An aspartate on a strand of the target lies at the centre of the modelled site, meeting both charged and nonpolar side chains of the binder. The target is the DNA polymerase beta domain protein region from Chloroflexota, and the binder is a nanobody. All structures and outcomes here are computational predictions, not assay results.

Target sequence: MLARLRAIAAQIRRERDVEDIRVFGSLARGDATGTSDVDVLIIVRHSAEPDMVRRILSFLPYFDLDRGTDLLVYTRAELEQQLAAQNPFLHRIWRESLPL

Starting nanobody: EVQLVESGGGLVQPGGSLRLSCAASGFTFSKYYMSWVRQAPGKGLEWVATISWDGSEKYYVDSVKGRFTISRDNAKKSLYLQMNSLRAEDTAVYYCARLKFRFPDGDLIIGFSHRGQGTLVTVSS

Folding the sequences together gives this model.
């Protein structure tokens, strides 16, 4: 699974202006099963797309639809703002996430 | 069991129109956002359009805005895509997809949970 995700991340880096691509959740913790969803965080430098729904949907097709892939997309500035605001979900996934 | 069955594909000339349908079963259709995605020959999947559960919000990729209209009929458990002014680059297999939305602590996470087997649209002279 990780090798496939790294290949997808490499493709995204070639085609899109991204700063970071990370896995979180059970795969990052090392307790994923063969049926576990894949949780991915993408950090973009800037986004011309302020609508979060459209932003996420533009990235989602890079991932394998046969296994549930859940996607969260932030700019660096948005992530920093949420971490400063003590968003407990983003703090946890930031600490546990692994770079692709 | 969740089932999504696309229909309405076919061969059409450039400038023509086609209406795709997706029949849904095995879940409460009116509680889910729905999307169309497509795959052109030799290319990866591309998101095309998304509609909210009640139809109040509609989203389109820029290349189809003004030409395609997504709609739904919750009583018939059906999703539609009206495609007008078709171009050769619209040639693809079109898939109906169910989305899941999650908002842990207000953060938006979106994933595809299911998709159909697709219907082929060919736009050719």
């Amino acid at each position: 699974m990780l090798a496939r995700l790294r290949a997808i991340a490499a493709q995204i880096r070639r085609e899109r202006d991204v700063e970071d691509i990370r896995v979180f959740g059970s795969l990052a913790r090392g307790d994923a099963t063969g049926t576990s969803d894949v949780d991915v965080l993408i950090i973009v430098r800037h986004s011309a797309e302020p609508d979060m729904v459209r932003r996420i949907l533009s990235f989602l097709p890079y991932f394998d639809l046969d296994r549930g892939t859940d996607l969260l997309v932030y700019t660096r500035a948005e992530l920093e703002q949420q971490l400063a605001a003590q968003n407990p979900f983003l703090h946890r996934i930031w600490r546990e996430s692994l770079p692709l | 069991e969740v089932q999504l069955v696309e229909s309405g594909g076919g061969l059409v000339q450039p400038g023509g129109s086609l209406r795709l349908s997706c029949a849904a079963s095995g879940f409460t259709f009116s509680k889910y956002y729905m999307s169309w995605v497509r795959q052109a020959p030799g290319k990866g999947l591309e998101w095309v359009a998304t509609i909210s559960w009640d139809g109040s919000e509609k989203y389109y990729v820029d290349s189809v805005k003004g030409r395609f209209t997504i709609s739904r009929d919750n009583a018939k458990k059906s999703l539609y895509l009206q495609m007008n002014s078709l171009r050769a680059e619209d040639t693809a297999v079109y898939y109906c997809a169910r989305l899941k939305f999650r908002f842990p602590d207000g953060d938006l996470i979106i994933g595809f949970s299911h998709r159909g087997q697709g219907t082929l649209v060919t736009v050719s002279s």

Numbering is sequential along each chain and follows no antibody scheme. The nanobody's CDR3 loop covers that aspartate, Asp70, and the target's nonpolar Val53, Ile56 and Phe89, while CDR2 and the framework meet the helix bearing target Leu57.

## Round 1: position 105

Introducing Asp105 to Ile into the binder lowers its predicted affinity. The aspartate rests against target Phe89, and the variant cannot be placed reliably. An aromatic neighbour apparently does not suffice to make this a nonpolar position.

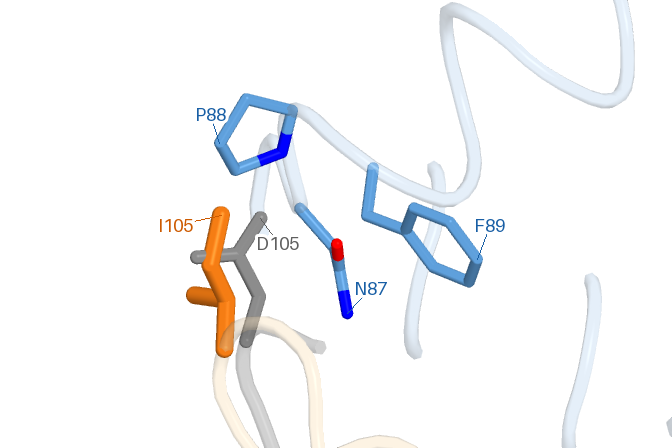
Asp105 to Ile beside target Asn87, Pro88 and Phe89, with the old side chain gray, the new orange and target residues blue. Here and below, any dashes link polar atoms that lie close in one sampled model; the description keeps to bonds found in a majority of the models.

## Round 2: position 109

The Ile109 to Ala variant's modelled grip is looser than before. Isoleucine lies against target Asp70, Leu72 and Phe89. No dependable structure emerges, but alanine is probably too short to fill that space.

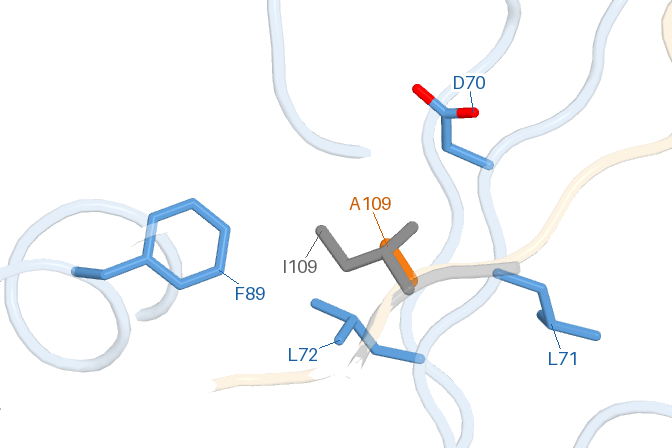
Ile109 to Ala, with target Asp70, Leu72 and Phe89.

## Round 3: positions 102 and 111

Introduced together, Arg102 to Leu and Gly111 to Tyr are a large setback for predicted binding. The arginine forms salt bridges with target Asp39 and Asp70, while the glycine grazes Leu60, Thr69 and Asp70. The variant's placement is uncertain, and lost charge, added bulk or both could be responsible.

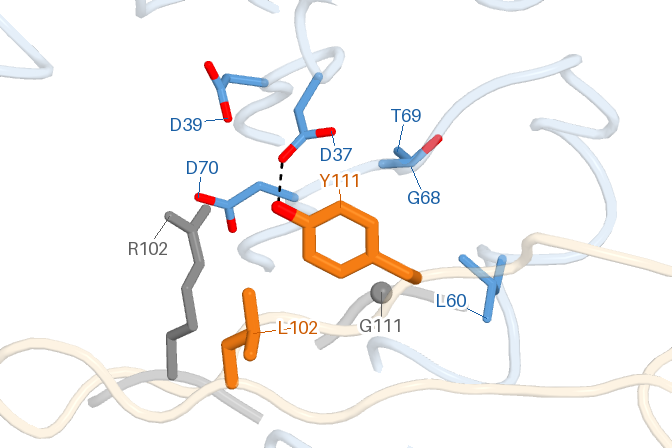
Arg102 to Leu and Gly111 to Tyr, with target Asp39, Leu60 and Asp70.

## Round 4: position 111

Gly111 to Glu leaves the binder's computed hold far looser than that of the running best. No convincing complex results. Glutamate plausibly crowds the glycine's narrow space and brings negative charge near target Asp70.

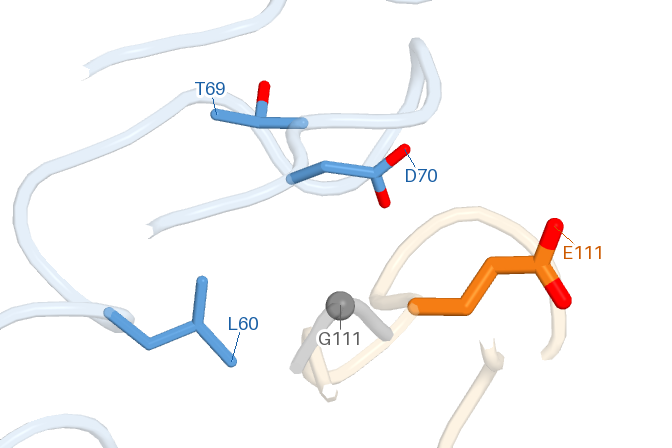
Gly111 to Glu laid onto the earlier pose, with target Leu60, Thr69 and Asp70.

## Round 5: position 110

The predicted interaction between the target and the Ile110 to Gln variant suffers greatly. Isoleucine nestles against target Val53 and Ile56, and its backbone hydrogen-bonds to that of Leu71. The variant has no trustworthy pose; burying a polar amide here is probably costly.

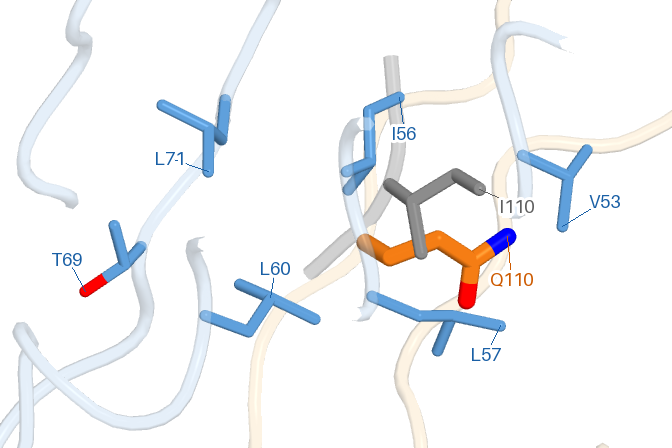
Ile110 to Gln, with target Val53, Ile56 and Leu71.

## Round 6: position 100

Lys100 to Arg is predicted to enhance affinity and gives a new running best. Both side chains form salt bridges with target Asp37 and Asp70, so either suits this acidic patch. Binder Ile110 gains contact with target Leu57, while binder Arg102 loses its bridge to Asp39. These shifts do not clearly explain the gain.

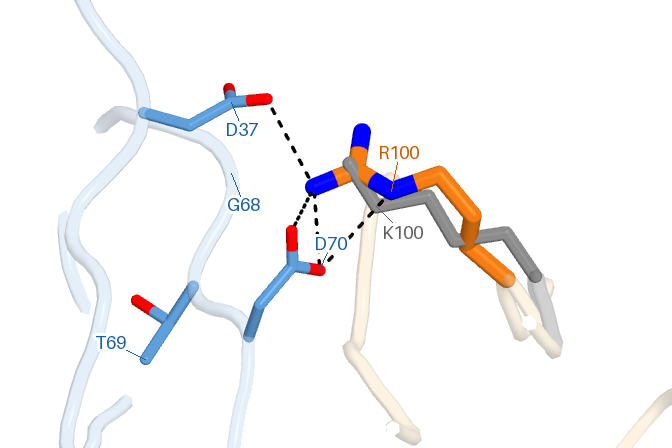
Lys100 to Arg, with target Asp37 and Asp70.

## Round 7: position 112

Introducing Phe112 to Leu raises the binder's predicted affinity, and the replacement is kept. Leucine preserves the contact with target Leu60, and a hydrogen bond appears between its backbone and that of target Thr69. The loop may settle better against the strand in this design, although such a bond need not require leucine.

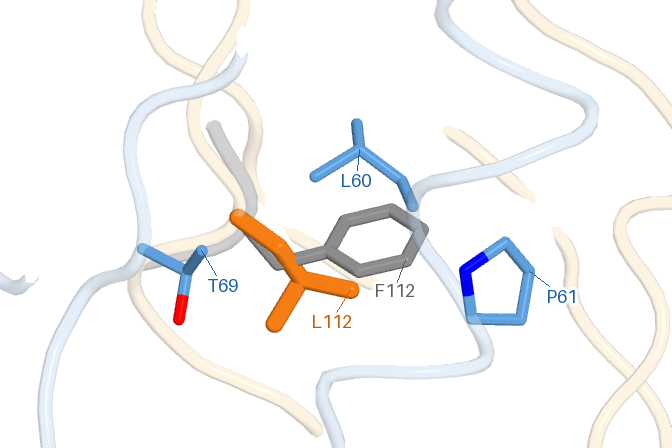
Phe112 to Leu, with target Leu60, Pro61 and Thr69.

## Round 8: position 110

The Ile110 to His variant's expected grip is far looser than before. Isoleucine now touches target Val53, Ile56 and Leu57, whereas the variant cannot be positioned with confidence. Like glutamine, histidine seems too polar, or poorly shaped, for this aliphatic surface.

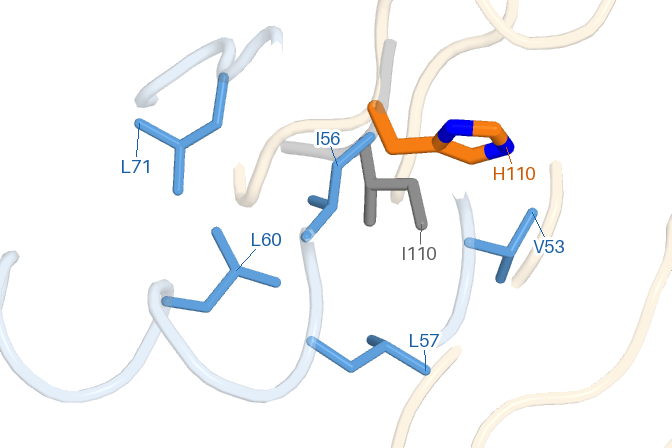
Ile110 to His, with target Val53, Ile56 and Leu57.

## Round 9: positions 102 and 109

Introduced together, Arg102 to His and Ile109 to Asn are a large setback for computed binding. They replace the arginine paired with target Asp70 and the isoleucine covering target Leu72 and Phe89. The new contacts are unresolved, and the effects cannot be separated, although round 2 suggests that position 109 is sensitive.

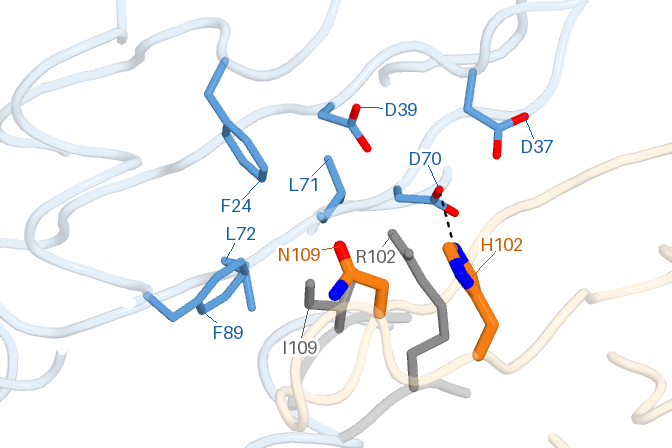
Arg102 to His and Ile109 to Asn, with target Asp70, Leu72 and Phe89.

## Round 10: position 107

Asp107 to Asn leaves the predicted hold far tighter and is carried forward. Asparagine keeps the hydrogen bonds to target Tyr74 and Asn87 and the contact with Phe89, but loses Leu90. Binder Asp105 gains a backbone hydrogen bond to target Asn87. A neutral amide probably costs less than a carboxylate to withdraw from water beside these aromatic rings.

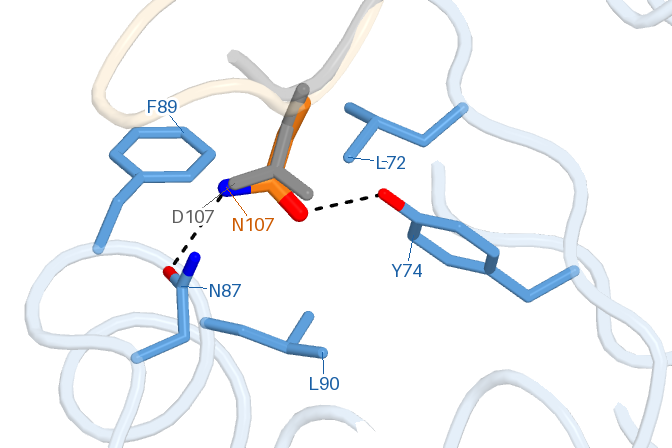
Asp107 to Asn, with target Tyr74, Asn87 and Phe89.

## Round 11: position 102

The modelled interaction between the target and the Arg102 to Ser variant is essentially unaffected. Serine gives up the salt bridge to target Asp70 and finds no lasting partner, so that bridge appears dispensable. The running best retains arginine.

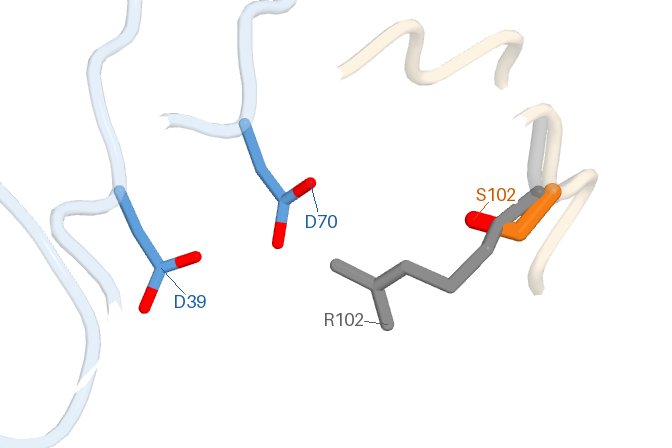
Arg102 to Ser, with target Asp39 and Asp70.

## Round 12: position 50

Thr50 to Tyr, compared with the running best, is predicted to reduce affinity sharply. This CDR2 position keeps target Leu57 and reaches Val53, and binder Arg102 regains Asp39. However, binder Leu45 loses target Pro61 and Asp64, and binder Tyr59 loses Val53, suggesting that the large ring displaces surrounding packing.

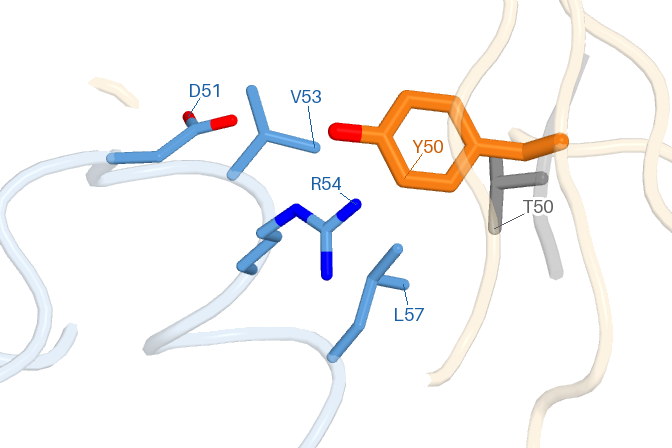
Thr50 to Tyr, with target Val53 and Leu57.

## Round 13: position 50

Introducing Thr50 to Ile lowers the computed affinity. Both residues touch target Leu57, but binder Ile110 now loses that contact, even as binder Arg102 recovers its bridge to Asp39. Even modest extra bulk may disturb the fit around Leu57.

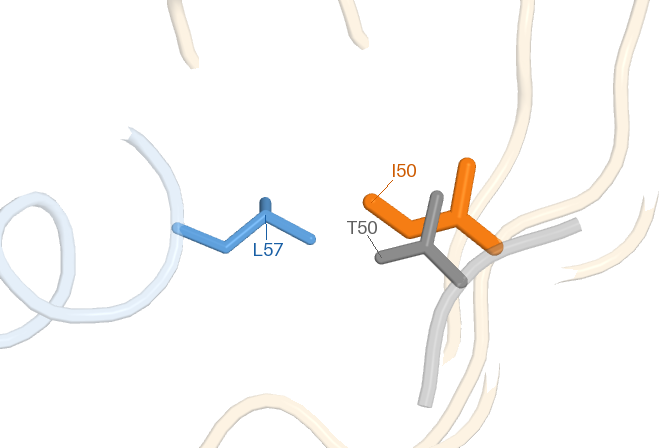
Thr50 to Ile, with target Leu57.

## Round 14: position 111

The Gly111 to Pro variant's predicted grip is far looser than before, with no reliable bound arrangement. The glycine's neighbours both hydrogen-bond to the target's backbone, at Leu71 and Thr69. Proline's rigid ring probably distorts this pairing and, like glutamate, demands room that is lacking.

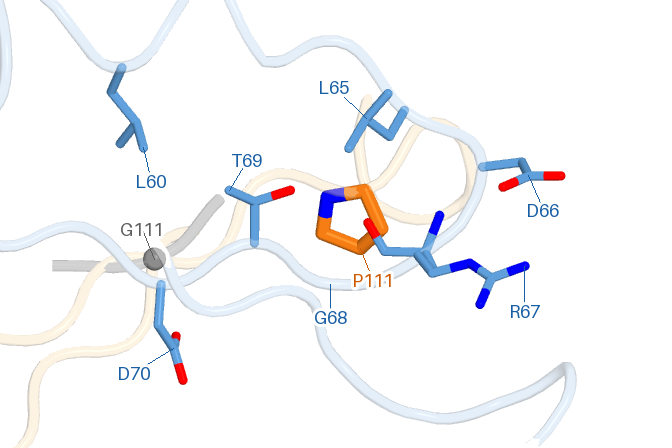
Gly111 to Pro laid onto the earlier pose, with target Leu60, Thr69 and Asp70.

## Round 15: positions 102 and 113

Introduced together, Arg102 to Ser and Ser113 to Gly are a setback for modelled binding. The bridge to target Asp70 disappears, binder Ile110 gains target Leu60, and neither residue at 113 engages the target consistently. Since Arg102 to Ser alone is neutral, the glycine or the combination is implicated, perhaps through added flexibility.

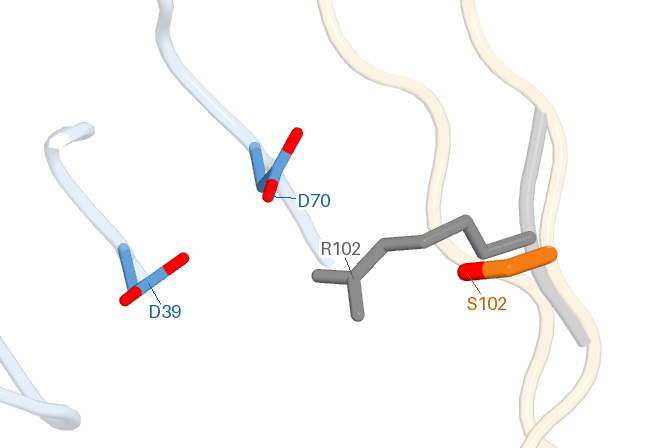
Arg102 to Ser, with target Asp39 and Asp70.

## Round 16: position 100

Arg100 to Lys leaves the computed hold about as it was, and arginine stays. Lysine keeps the bridges to target Asp37 and Asp70, while binder Lys65 no longer lies near the like charge of target Arg54. The contacts do not explain why arginine's earlier advantage is absent here.

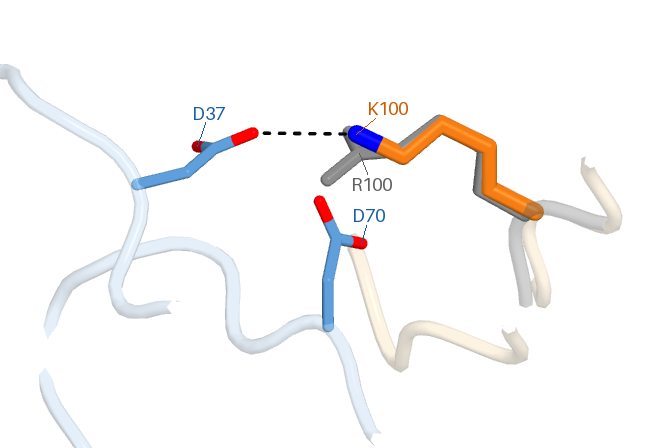
Arg100 to Lys, with target Asp37 and Asp70.

## Round 17: positions 50 and 113

With Thr50 to Val and Ser113 to Leu, the predicted interaction benefits, and both enter the running best. Valine keeps the contact with target Leu57, and leucine brushes target Gly68 where serine had no stable partner. Valine may help by being nonpolar at threonine's size, but neither replacement is tested alone.

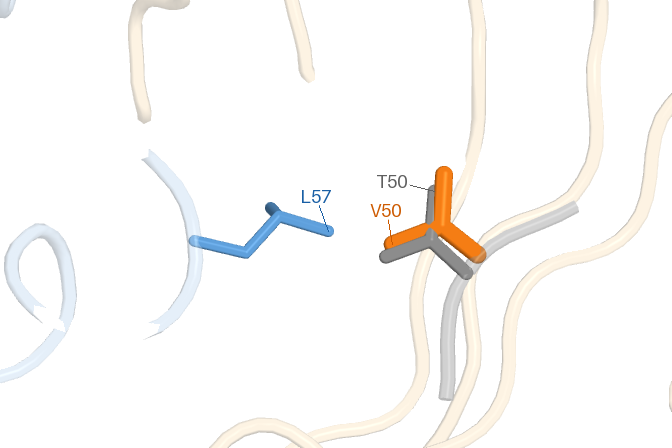
Thr50 to Val, with target Leu57.

## Round 18: positions 100 and 112

Arg100 to Lys with Leu112 to Phe is predicted to roughly preserve affinity, so the running best stands. Lysine here loses the bridges to target Asp37 and Asp70. Phenylalanine retains target Leu60 and the Thr69 backbone bond and adds Phe63 and Asp64, so losses and gains may cancel.

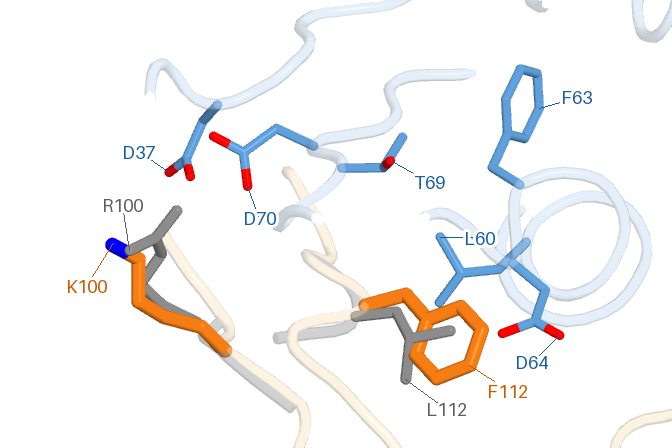
Arg100 to Lys and Leu112 to Phe, with target Asp37, Leu60, Phe63 and Asp70.

## What the predictions favor

The best design comes from round 17 and is predicted to bind far better than the start. It carries Thr50 to Val, Lys100 to Arg, Asp107 to Asn, Phe112 to Leu and Ser113 to Leu.

Final nanobody: EVQLVESGGGLVQPGGSLRLSCAASGFTFSKYYMSWVRQAPGKGLEWVAVISWDGSEKYYVDSVKGRFTISRDNAKKSLYLQMNSLRAEDTAVYYCARLRFRFPDGNLIIGLLHRGQGTLVTVSS

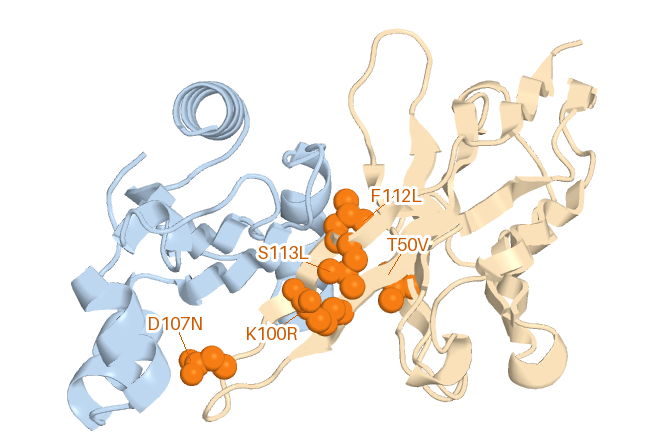
The final complex, with the target pale blue, the binder pale orange and side chains that differ from the start as orange spheres.

The predictions favor a CDR3 that pairs its backbone with target Thr69 and Leu71, keeps glycine at 111, and covers the adjacent nonpolar surfaces with isoleucines at 109 and 110. Position 112 suits a hydrophobic residue against target Leu60, with leucine preferred in the only isolated comparison.

Around this core, they favor a neutral amide at 107 facing target Tyr74 and Asn87, aspartate over isoleucine at 105, and a positive side chain at 100 for target Asp37 and Asp70. Position 50 suits a compact residue against target Leu57, whereas the charge at 102 appears optional. They disfavor polar residues at 110, truncation at 109, glutamate or proline at 111, and bulk at 50.